The starting design was a 116-residue nanobody set against the acyl-coenzyme A thioesterase THEM4 from Bacillales, possibly a single domain of that protein. All structures and binding outcomes here were predicted by computation, and none was measured.

Target sequence: MDKLRKMLEGEENTFWEYLGCELITADANEAHIALEAKQHHTNVMGIVHGGVLTTLMDQAMGMVSMASRNMDSCVTTNLNVHFLSAMRQGRLEVKARIVHQAGRTITTQAEVRDSEGTLGCTATATFRVLRQQASDSGKA

Starting nanobody, numbered sequentially along the chain rather than by an antibody scheme: QVQLQESGGGLVQAGGSLRLSCAASGNTRSIFLIGWYRQAPGKEREFVAGILGGLPVYADSVKGRFTISRDNAKNTVYLQMNSLKPEDTAVYYCAAKLDYGAPPYWGQGTQVTVSS

Predicted starting complex, target first:
């Protein structure tokens, strides 16, 4: 299992680390992450793949959701993305913020811009906060 | 799997300092968040400080007094707690998450008691 997993996934990296993401800031209101987009993030046309942009926004919105809720775990329950401009290799910056929250539901918004400030895509998402349990020593 | 071992708790007078350690073992390259929560008697567990994606983050109640750091060679996270107050009294738990949606791995906890 470990050998096959490493071969298929290219080491024991998280998806965050595999993509090459950098966390700039995160607090209870806003999260800001960056990616230096390289050739392997692009499609055959040299344009950053929509899946990469979607993942960046989901990550940023997930981080701000977690930070707004005592660093409790959150899961994405809905994600809508609008791709507005083609984005190419280079620095991409993602900003996410809390739009609304009530109970265990958090609504967020995010944008991706390039180094020149061009808006490449936007998203909204909802997250559900997961309750955490006190440890029973070593239980996962 | 990730295993966490805390140490460094104890009894200290108000205004004093303590340093907590959390040694992580197992599949530690995948840790997205590692840090500390605390739970005082009759209270809910609350986040204290952590390293999120490589960035130190702090709860407002401890900013300027607590400092988190990581020794990657030892896979150990430290919480330096200065200017301790009686309201800092709690069981402090080390926790690690592999992703923002993943359930945490928890340590056993270590008691910190700050007397006035």
């Amino acid at each position: 299992m470990d050998k096959l997993r490493k071969m298929l996934e290219g080491e024991e990296n998280t998806f965050w680390e595999y993509l090459g993401c950098e966390l700039i800031t995160a607090d209870a209101n806003e999260a800001h992450i960056a990616l230096e987009a390289k050739q392997h993030h692009t499609n055959v046309m040299g344009i950053v793949h929509g899946g990469v942009l979607t993942t960046l926004m989901d990550q940023a919105m997930g981080m701000v959701s977690m930070a707004s809720r005592n660093m409790d775990s959150c899961v994405t329950t809905n994600l809508n993305v609008h791709f507005l401009s083609a984005m190419r290799q280079g620095r991409l910056e993602v900003k996410a913020r809390i739009v609304h929250q009530a109970g265990r539901t958090i609504t967020t918004q995010a944008e991706v811009r390039d180094s020149e400030g061009t808006l490449g895509c936007t998203a909204t998402a909802t997250f559900r906060v997961l309750r955490q349990q006190a440890s029973d020593s070593g239980k996962a | 799997q990730v295993q966490l071992q805390e140490s460094g708790g104890g009894l200290v007078q108000a205004g004093g300092s303590l340093r907590l350690s959390c040694a992580a073992s197992g599949n530690t390259r995948s840790i997205f968040l590692i840090g500390w929560y605390r739970q005082a008697p009759g209270k809910e567990r609350e986040f204290v400080a952590g390293i999120l994606g490589g960035l130190p983050v702090y709860a407002d109640s401890v900013k300027g007094r607590f400092t988190i750091s990581r020794d990657n060679a030892k896979n150990t996270v430290y919480l330096q707690m200065n200017s301790l107050k009686p309201e800092d009294t709690a069981v402090y738990y080390c926790a690690a998450k592999l992703d923002y949606g993943a359930p945490p791995y928890w340590g056993q906890g270590t008691q910190v008691t700050v007397s006035s």

The binder's CDR3 lay against a target helix and strand. Its Tyr100 hydrogen-bonded to target Asp58, packed against Gln59, Gly62 and Met66, and paired backbones with Cys74. In CDR1, Phe32 rested on target Trp16 and Met63, while Leu52 and Leu55 of CDR2 met target Leu23. Framework residues Tyr37 and Phe47 held the target loop around Met71. Each round applied swaps to the best design so far, called the template.

Round 1 tested Phe32Tyr/Tyr100Asn, which came out as a large loss in predicted affinity. No reliable pose emerged, so new contacts could not be read. One swap put a hydroxyl on the ring facing target Trp16 and Met63, and the other replaced the ring on target Gly62 and Met66 with a short amide. Either could plausibly have spoiled nonpolar packing.

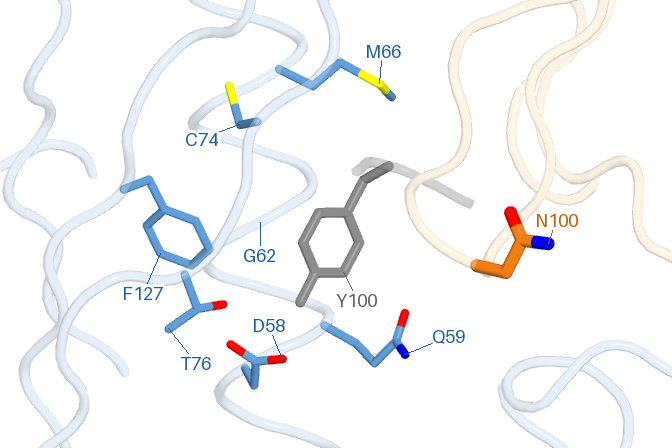
Tyr100Asn laid onto the earlier pose near target Asp58, Gly62 and Met66, with the old side chain gray, the new one orange and target residues blue. These views use one predicted model apiece and draw its polar contacts as dashes; some don't hold up in repeat predictions, and the text doesn't count them.

In round 2, Leu33Phe/Lys97Met was classed as preserving predicted affinity. In CDR1, Phe33 settled against target Met71, which leucine had only grazed. In CDR3, Met97 gave up the lysine's hydrogen bonds to target Met71 and Ser73 and leaned on Met66 instead. Added packing may have offset lost polar bonds, and the template stayed.

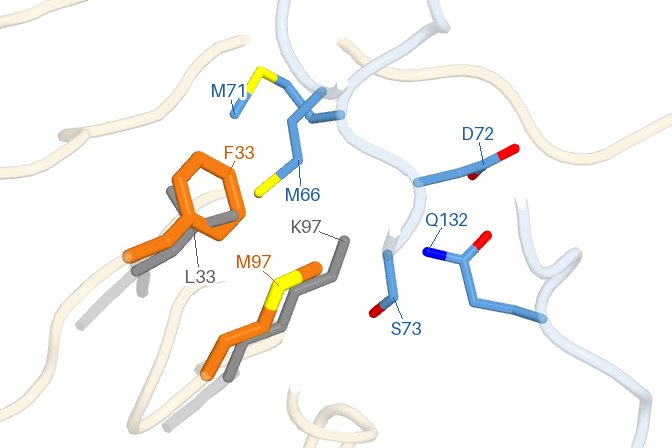
Lys97Met and Leu33Phe with target Met66, Met71 and Ser73.

Relative to the template, Leu52Gly/Leu55Tyr in round 3 made the modelled interaction much weaker, leaving no dependable pose. Both CDR2 leucines had covered target Leu23, with Leu52 also reaching Met66 and Leu55 reaching Thr25. Glycine may have left a hole, or tyrosine may have been too bulky, but the two effects were not separated.

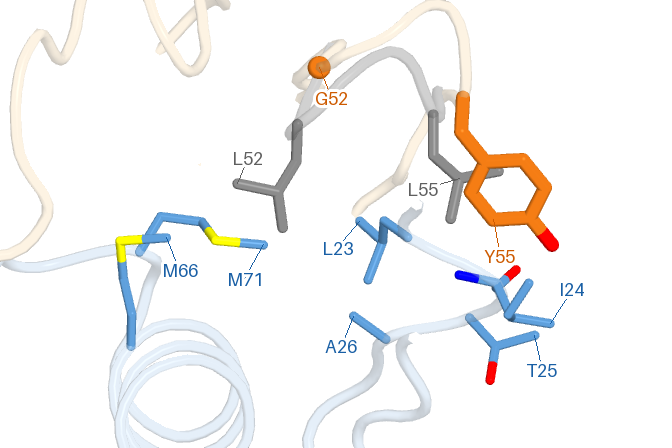
Leu55Tyr and Leu52Gly laid onto the earlier pose, beside target Leu23, Thr25 and Met66.

Predicted binding after round 4's Arg29Lys was essentially unchanged. The CDR1 arginine had hovered near target Glu11, Glu12 and Glu17, whereas lysine formed a salt bridge with Glu11. Binder Glu44 also paired with target Arg131. Such pairs often add little where water competes for the charges, and the swap was dropped.

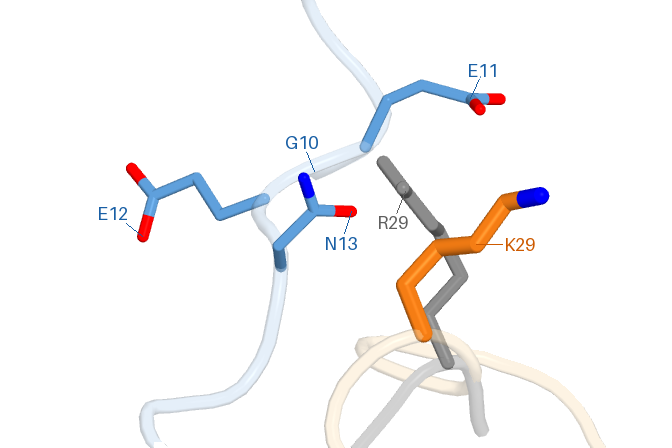
Arg29Lys beside target Glu11, Glu12 and Asn13.

Round 5 evaluated Ile31Leu, and the prediction was strongly favorable. Isoleucine had found no lasting contact, but leucine, which branches farther from the backbone, packed against Leu8 on the target's N-terminal helix. The pose shifted, bringing binder Gln3 onto target Leu4 and Arg5, and binder Leu4 onto target Leu4. Engaging this helix apparently outweighed the loss of hydrogen bonds from binder Lys97 to target Met71 and from binder Trp106 to target Gln133. This variant became the template.

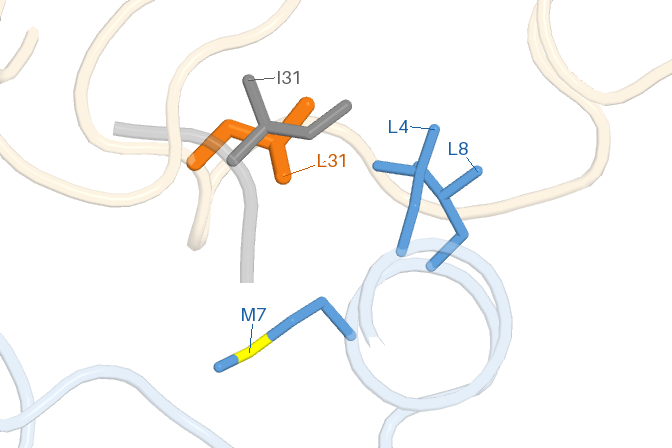
Ile31Leu with target Leu4, Met7 and Leu8.

For Ala102Gly in round 6, computed affinity was similar to the template's. This CDR3 residue hydrogen-bonded to target Ser73 through its backbone both before and after, so the methyl group seemed dispensable. The template was unchanged.

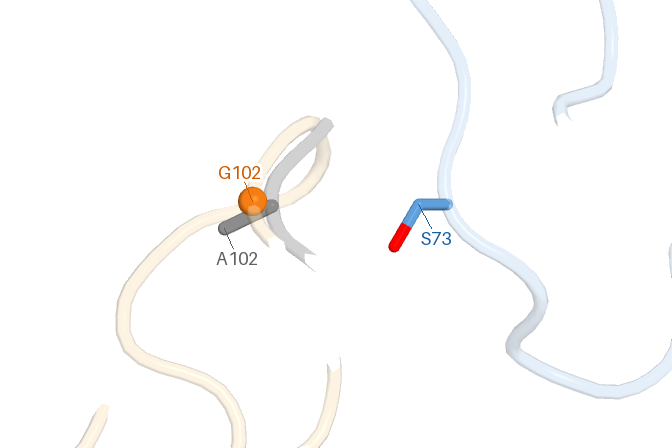
Ala102Gly next to target Ser73.

Round 7's Gly53Val/Ala102Gly registered a gain in predicted affinity. Gly53 in CDR2 had scarcely reached target Leu23, while valine packed against both Leu23 and Trp16. Gly102 kept the backbone bond to target Ser73. Since Ala102Gly alone had been neutral, the gain probably came from giving position 53 a side chain to cover that hydrophobic patch. Both swaps were carried forward.

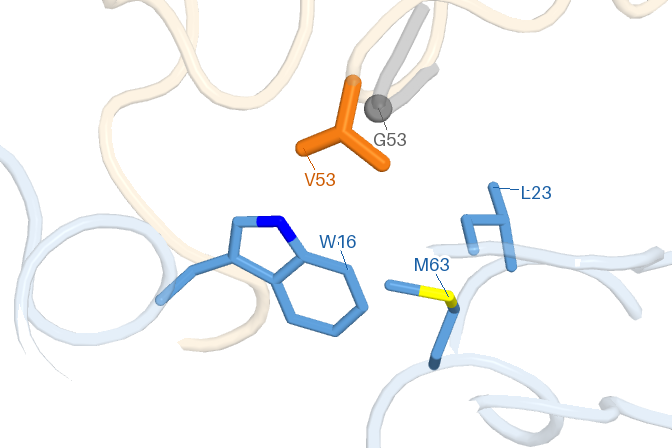
Gly53Val with target Trp16, Leu23 and Met63.

In round 8, Thr28Ile/Tyr100Phe was rated as enhancing predicted affinity. CDR1 position 28 only brushed target Leu8 with either side chain. Phe100 lost the hydrogen bond to target Asp58 but packed against that residue, keeping the contacts with Gln59, Gly62, Met66 and Phe127 and the backbone pairing with Cys74. The hydroxyl thus appeared unnecessary, although neither swap could be credited alone. Both entered the template.

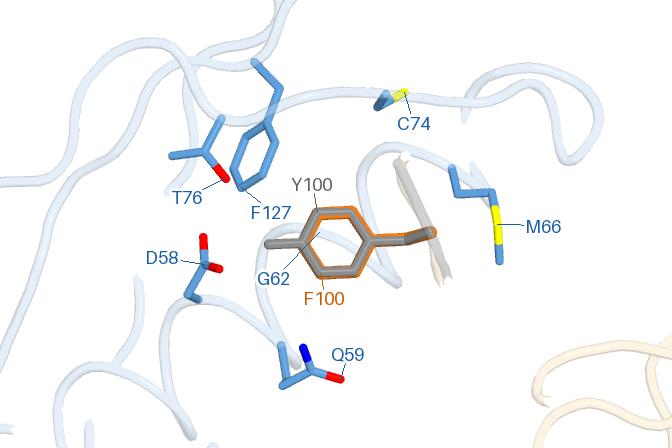
Tyr100Phe among target Asp58, Gln59, Gly62, Met66 and Phe127.

Compared with that template, Ile28Gly/Leu52Phe in round 9 made the predicted interaction far weaker. Phe52 left target Leu23 for Ala26, Met63 and Met71, while retaining Met66, and Gly28 lay loosely near target Glu12. The pose moved, and the binder lost Gln3's packing on the N-terminal helix and Asn27's backbone bond to target Leu8. The larger ring may have displaced the binder, or glycine may have loosened CDR1.

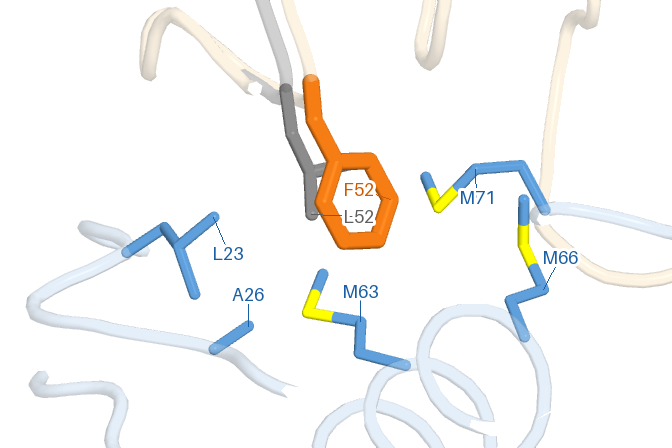
Leu52Phe with target Leu23, Ala26, Met63, Met66 and Met71.

After Leu52Val/Gly101Arg in round 10, modelled binding was sharply reduced. The shorter Val52 kept target Leu23 but traded Met66 for Met71. Gly101 in CDR3 had made only faint contact, whereas arginine formed a salt bridge with target Asp58 and lay against Val75. Meanwhile binder Phe100 came off Asp58, Phe32 off target Trp16, and Val57 off target Met71. The new charge pair evidently did not make up for the disturbed packing.

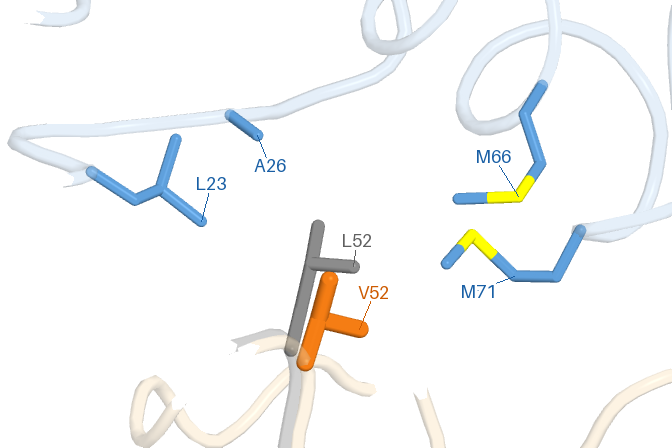
Leu52Val with target Leu23, Met66 and Met71.

Phe100Leu was assessed in round 11, and the computed effect on binding was neutral. Leucine gave up the ring's packing on target Asp58, Gln59, Met66 and Phe127, but stayed on Gly62, picked up Met63 and kept the backbone pairing with Cys74. A sizeable nonpolar side chain seemed sufficient here, aromatic or not. The template retained phenylalanine.

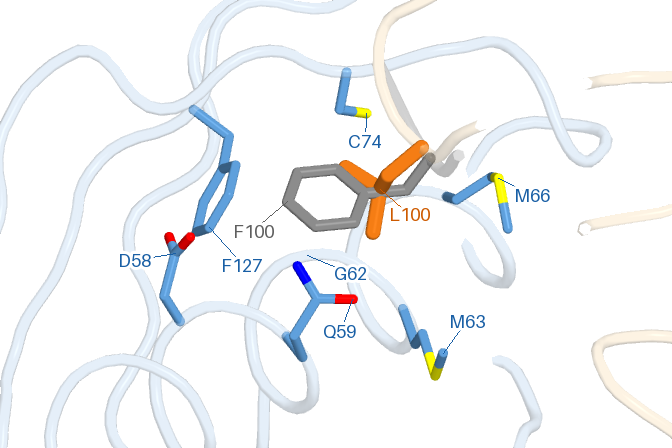
Phe100Leu with target Gly62, Met63, Met66 and Cys74.

With Pro103Leu in round 12, expected affinity was level with the template's. The CDR3 proline had just skimmed target Ser73, and leucine reached Leu130 in the target's C-terminal loop region. That contact may have been too peripheral to matter, and the swap was not kept.

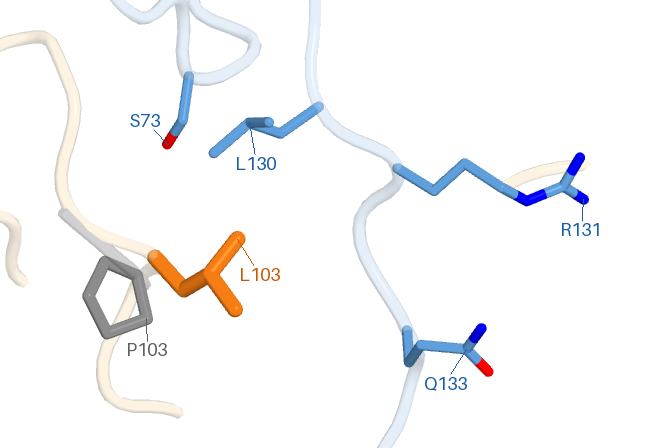
Pro103Leu near target Ser73 and Leu130.

Round 13, Leu31Tyr/Gly101Met, showed a loss in predicted affinity. Tyr31 still lay on target Leu8, and Met101 gained packing on target Val75. However, the pose shifted, taking binder Gln3 off target Leu4 and Arg5 and binder Phe32 off target Trp16. Tyrosine may have been too large to seat the helix as leucine did, though methionine could also have contributed.

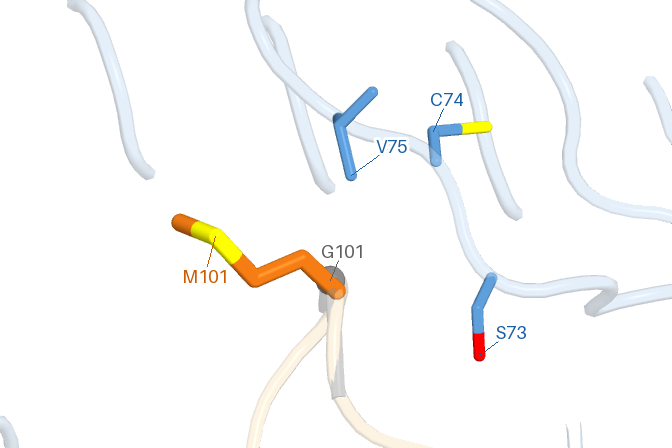
Gly101Met beside target Ser73, Cys74 and Val75.

Leu98Met/Tyr105Met, in round 14, was classed as lowering predicted affinity. In CDR3, Leu98 had packed against target Lys3 and Met7, and Tyr105 against target Leu4. Met98 merely grazed target Thr14, and Met105 held no stable contact. As the pose changed, binder Gln3 and Leu31 also lost their packing on the N-terminal helix, suggesting that these residues gripped it cooperatively.

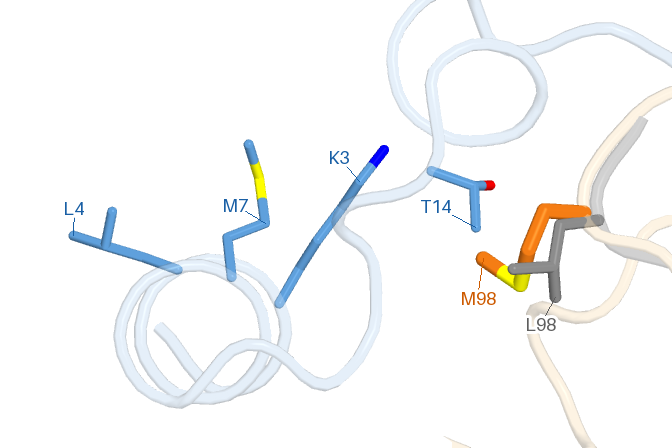
Leu98Met with target Lys3, Leu4, Met7 and Thr14.

Against the template, round 15's Gly26Lys/Pro104Leu made the computed interaction neither stronger nor weaker. Lys26 in CDR1 stayed at the fringe near target Leu8 and Glu9. In CDR3, Leu104 packed against target Gln132, where proline had only brushed Ser73. Binder Tyr37 gained a hydrogen bond to target Asn70 while binder Asn27 lost its bond to target Leu8, perhaps an even exchange. Neither swap was retained.

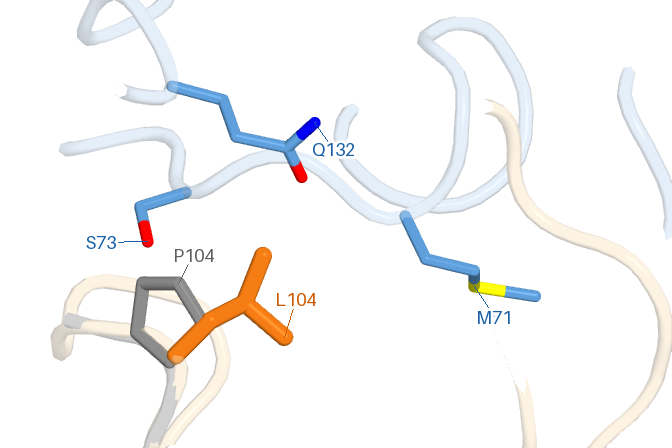
Pro104Leu with target Met71, Ser73 and Gln132.

Following Val53Ala in round 16, predicted binding was about the same. Alanine touched target Trp16 and Leu23 just as valine had. Taken with round 7, this suggested that a methyl group supplied most of the benefit over glycine. Valine remained in the template.

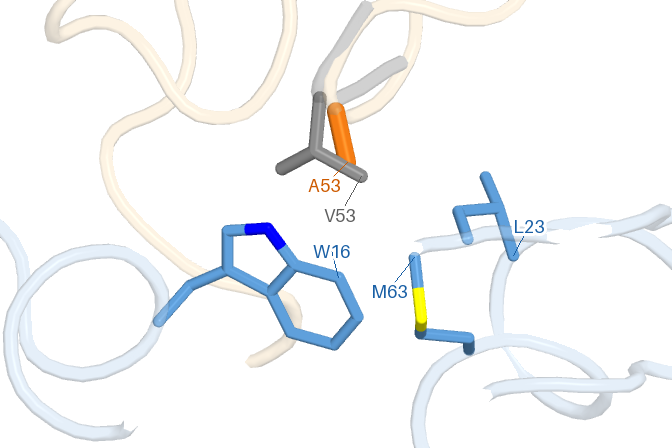
Val53Ala against target Trp16 and Leu23.

Round 17 examined Asn27His/Ser30Ile in CDR1, and the predicted effect was neutral. His27 preserved the bond to target Leu8, as expected for a contact between backbones. Ile30 exchanged serine's hydrogen bond to target Glu17 for packing on Glu17 and Met7, apparently of similar worth. The template stood.

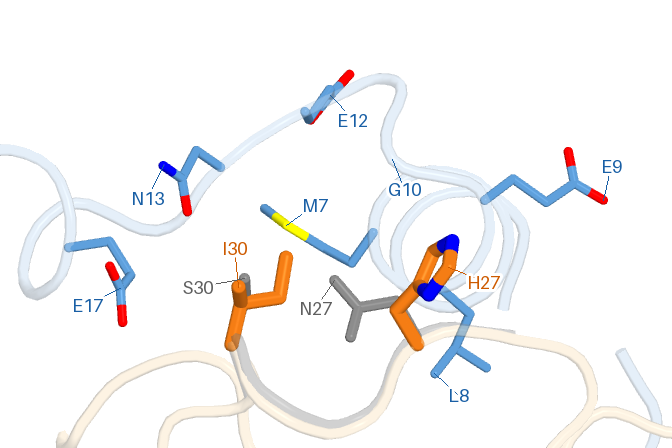
Ser30Ile and Asn27His with target Met7, Leu8 and Glu17.

For Ser30Arg/Gly101Asn in round 18, modelled affinity was comparable to the template's. Arg30 replaced the hydrogen bond to target Glu17 with a salt bridge, and Asn101 packed against target Val75. Binder Asp99 also gained a hydrogen bond to target Gln59. The contacts did not explain why these additions brought no gain, and neither swap was adopted.

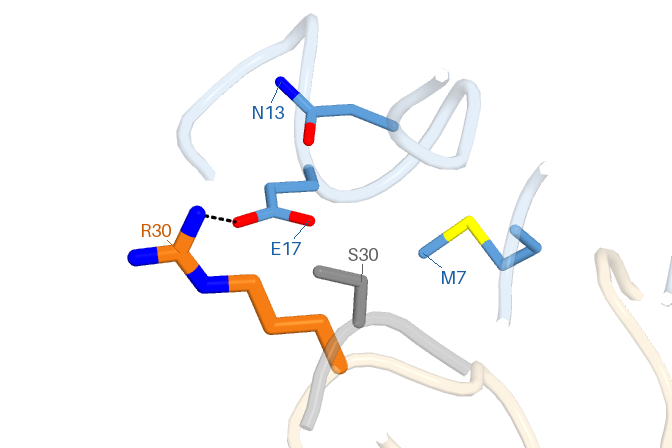
Ser30Arg with target Met7, Asn13 and Glu17.

The best design overall was the template from round 8, carrying Thr28Ile/Ile31Leu/Gly53Val/Tyr100Phe/Ala102Gly. It was predicted to bind far better than the start, with a confidently modelled interface.

Final sequence: QVQLQESGGGLVQAGGSLRLSCAASGNIRSLFLIGWYRQAPGKEREFVAGILVGLPVYADSVKGRFTISRDNAKNTVYLQMNSLKPEDTAVYYCAAKLDFGGPPYWGQGTQVTVSS

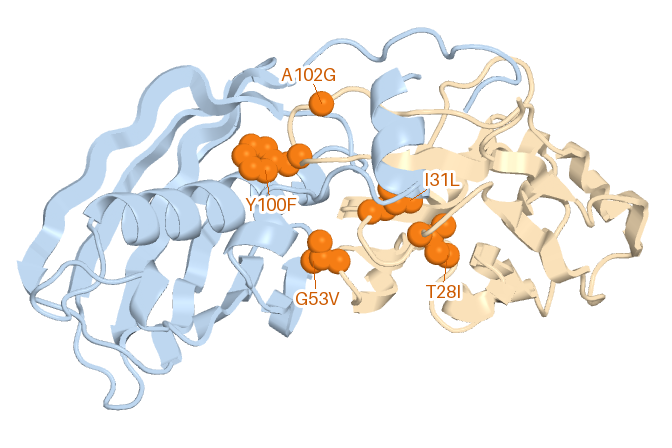
The whole final complex, with the target pale blue, the binder pale orange and side chains that differ from the start as orange spheres.

The predictions favored a binder that covered the target's hydrophobic patches with well-fitted nonpolar side chains. On the target's N-terminal helix, that meant binder Leu31 against Leu8, supported by Gln3, Leu4, Leu98 and Tyr105. Over target Trp16, Leu23 and Met66, it meant Phe32, Leu52, Leu55 and a small side chain, valine or alanine, at 53. Binder position 100 suited phenylalanine or leucine against target Gly62, with its backbone paired to Cys74 and no need for a hydroxyl. Binder Tyr37, Phe47 and Val57 held the target's Met71 loop, though they were never varied.

The predictions argued against changes that loosened the N-terminal helix or resized Leu52. Every variant with glycine, valine or phenylalanine at 52 fared much worse, although each carried a second swap. The same caveat applied to tyrosine at 31 or 32, asparagine at 100, and arginine or methionine at 101, where asparagine was tolerated. Variants adding salt bridges at 29 or 30, or packing at 103 or 104, brought no predicted gain, so the modelling favored a close fit on the hydrophobic patches over extra contacts at the rim.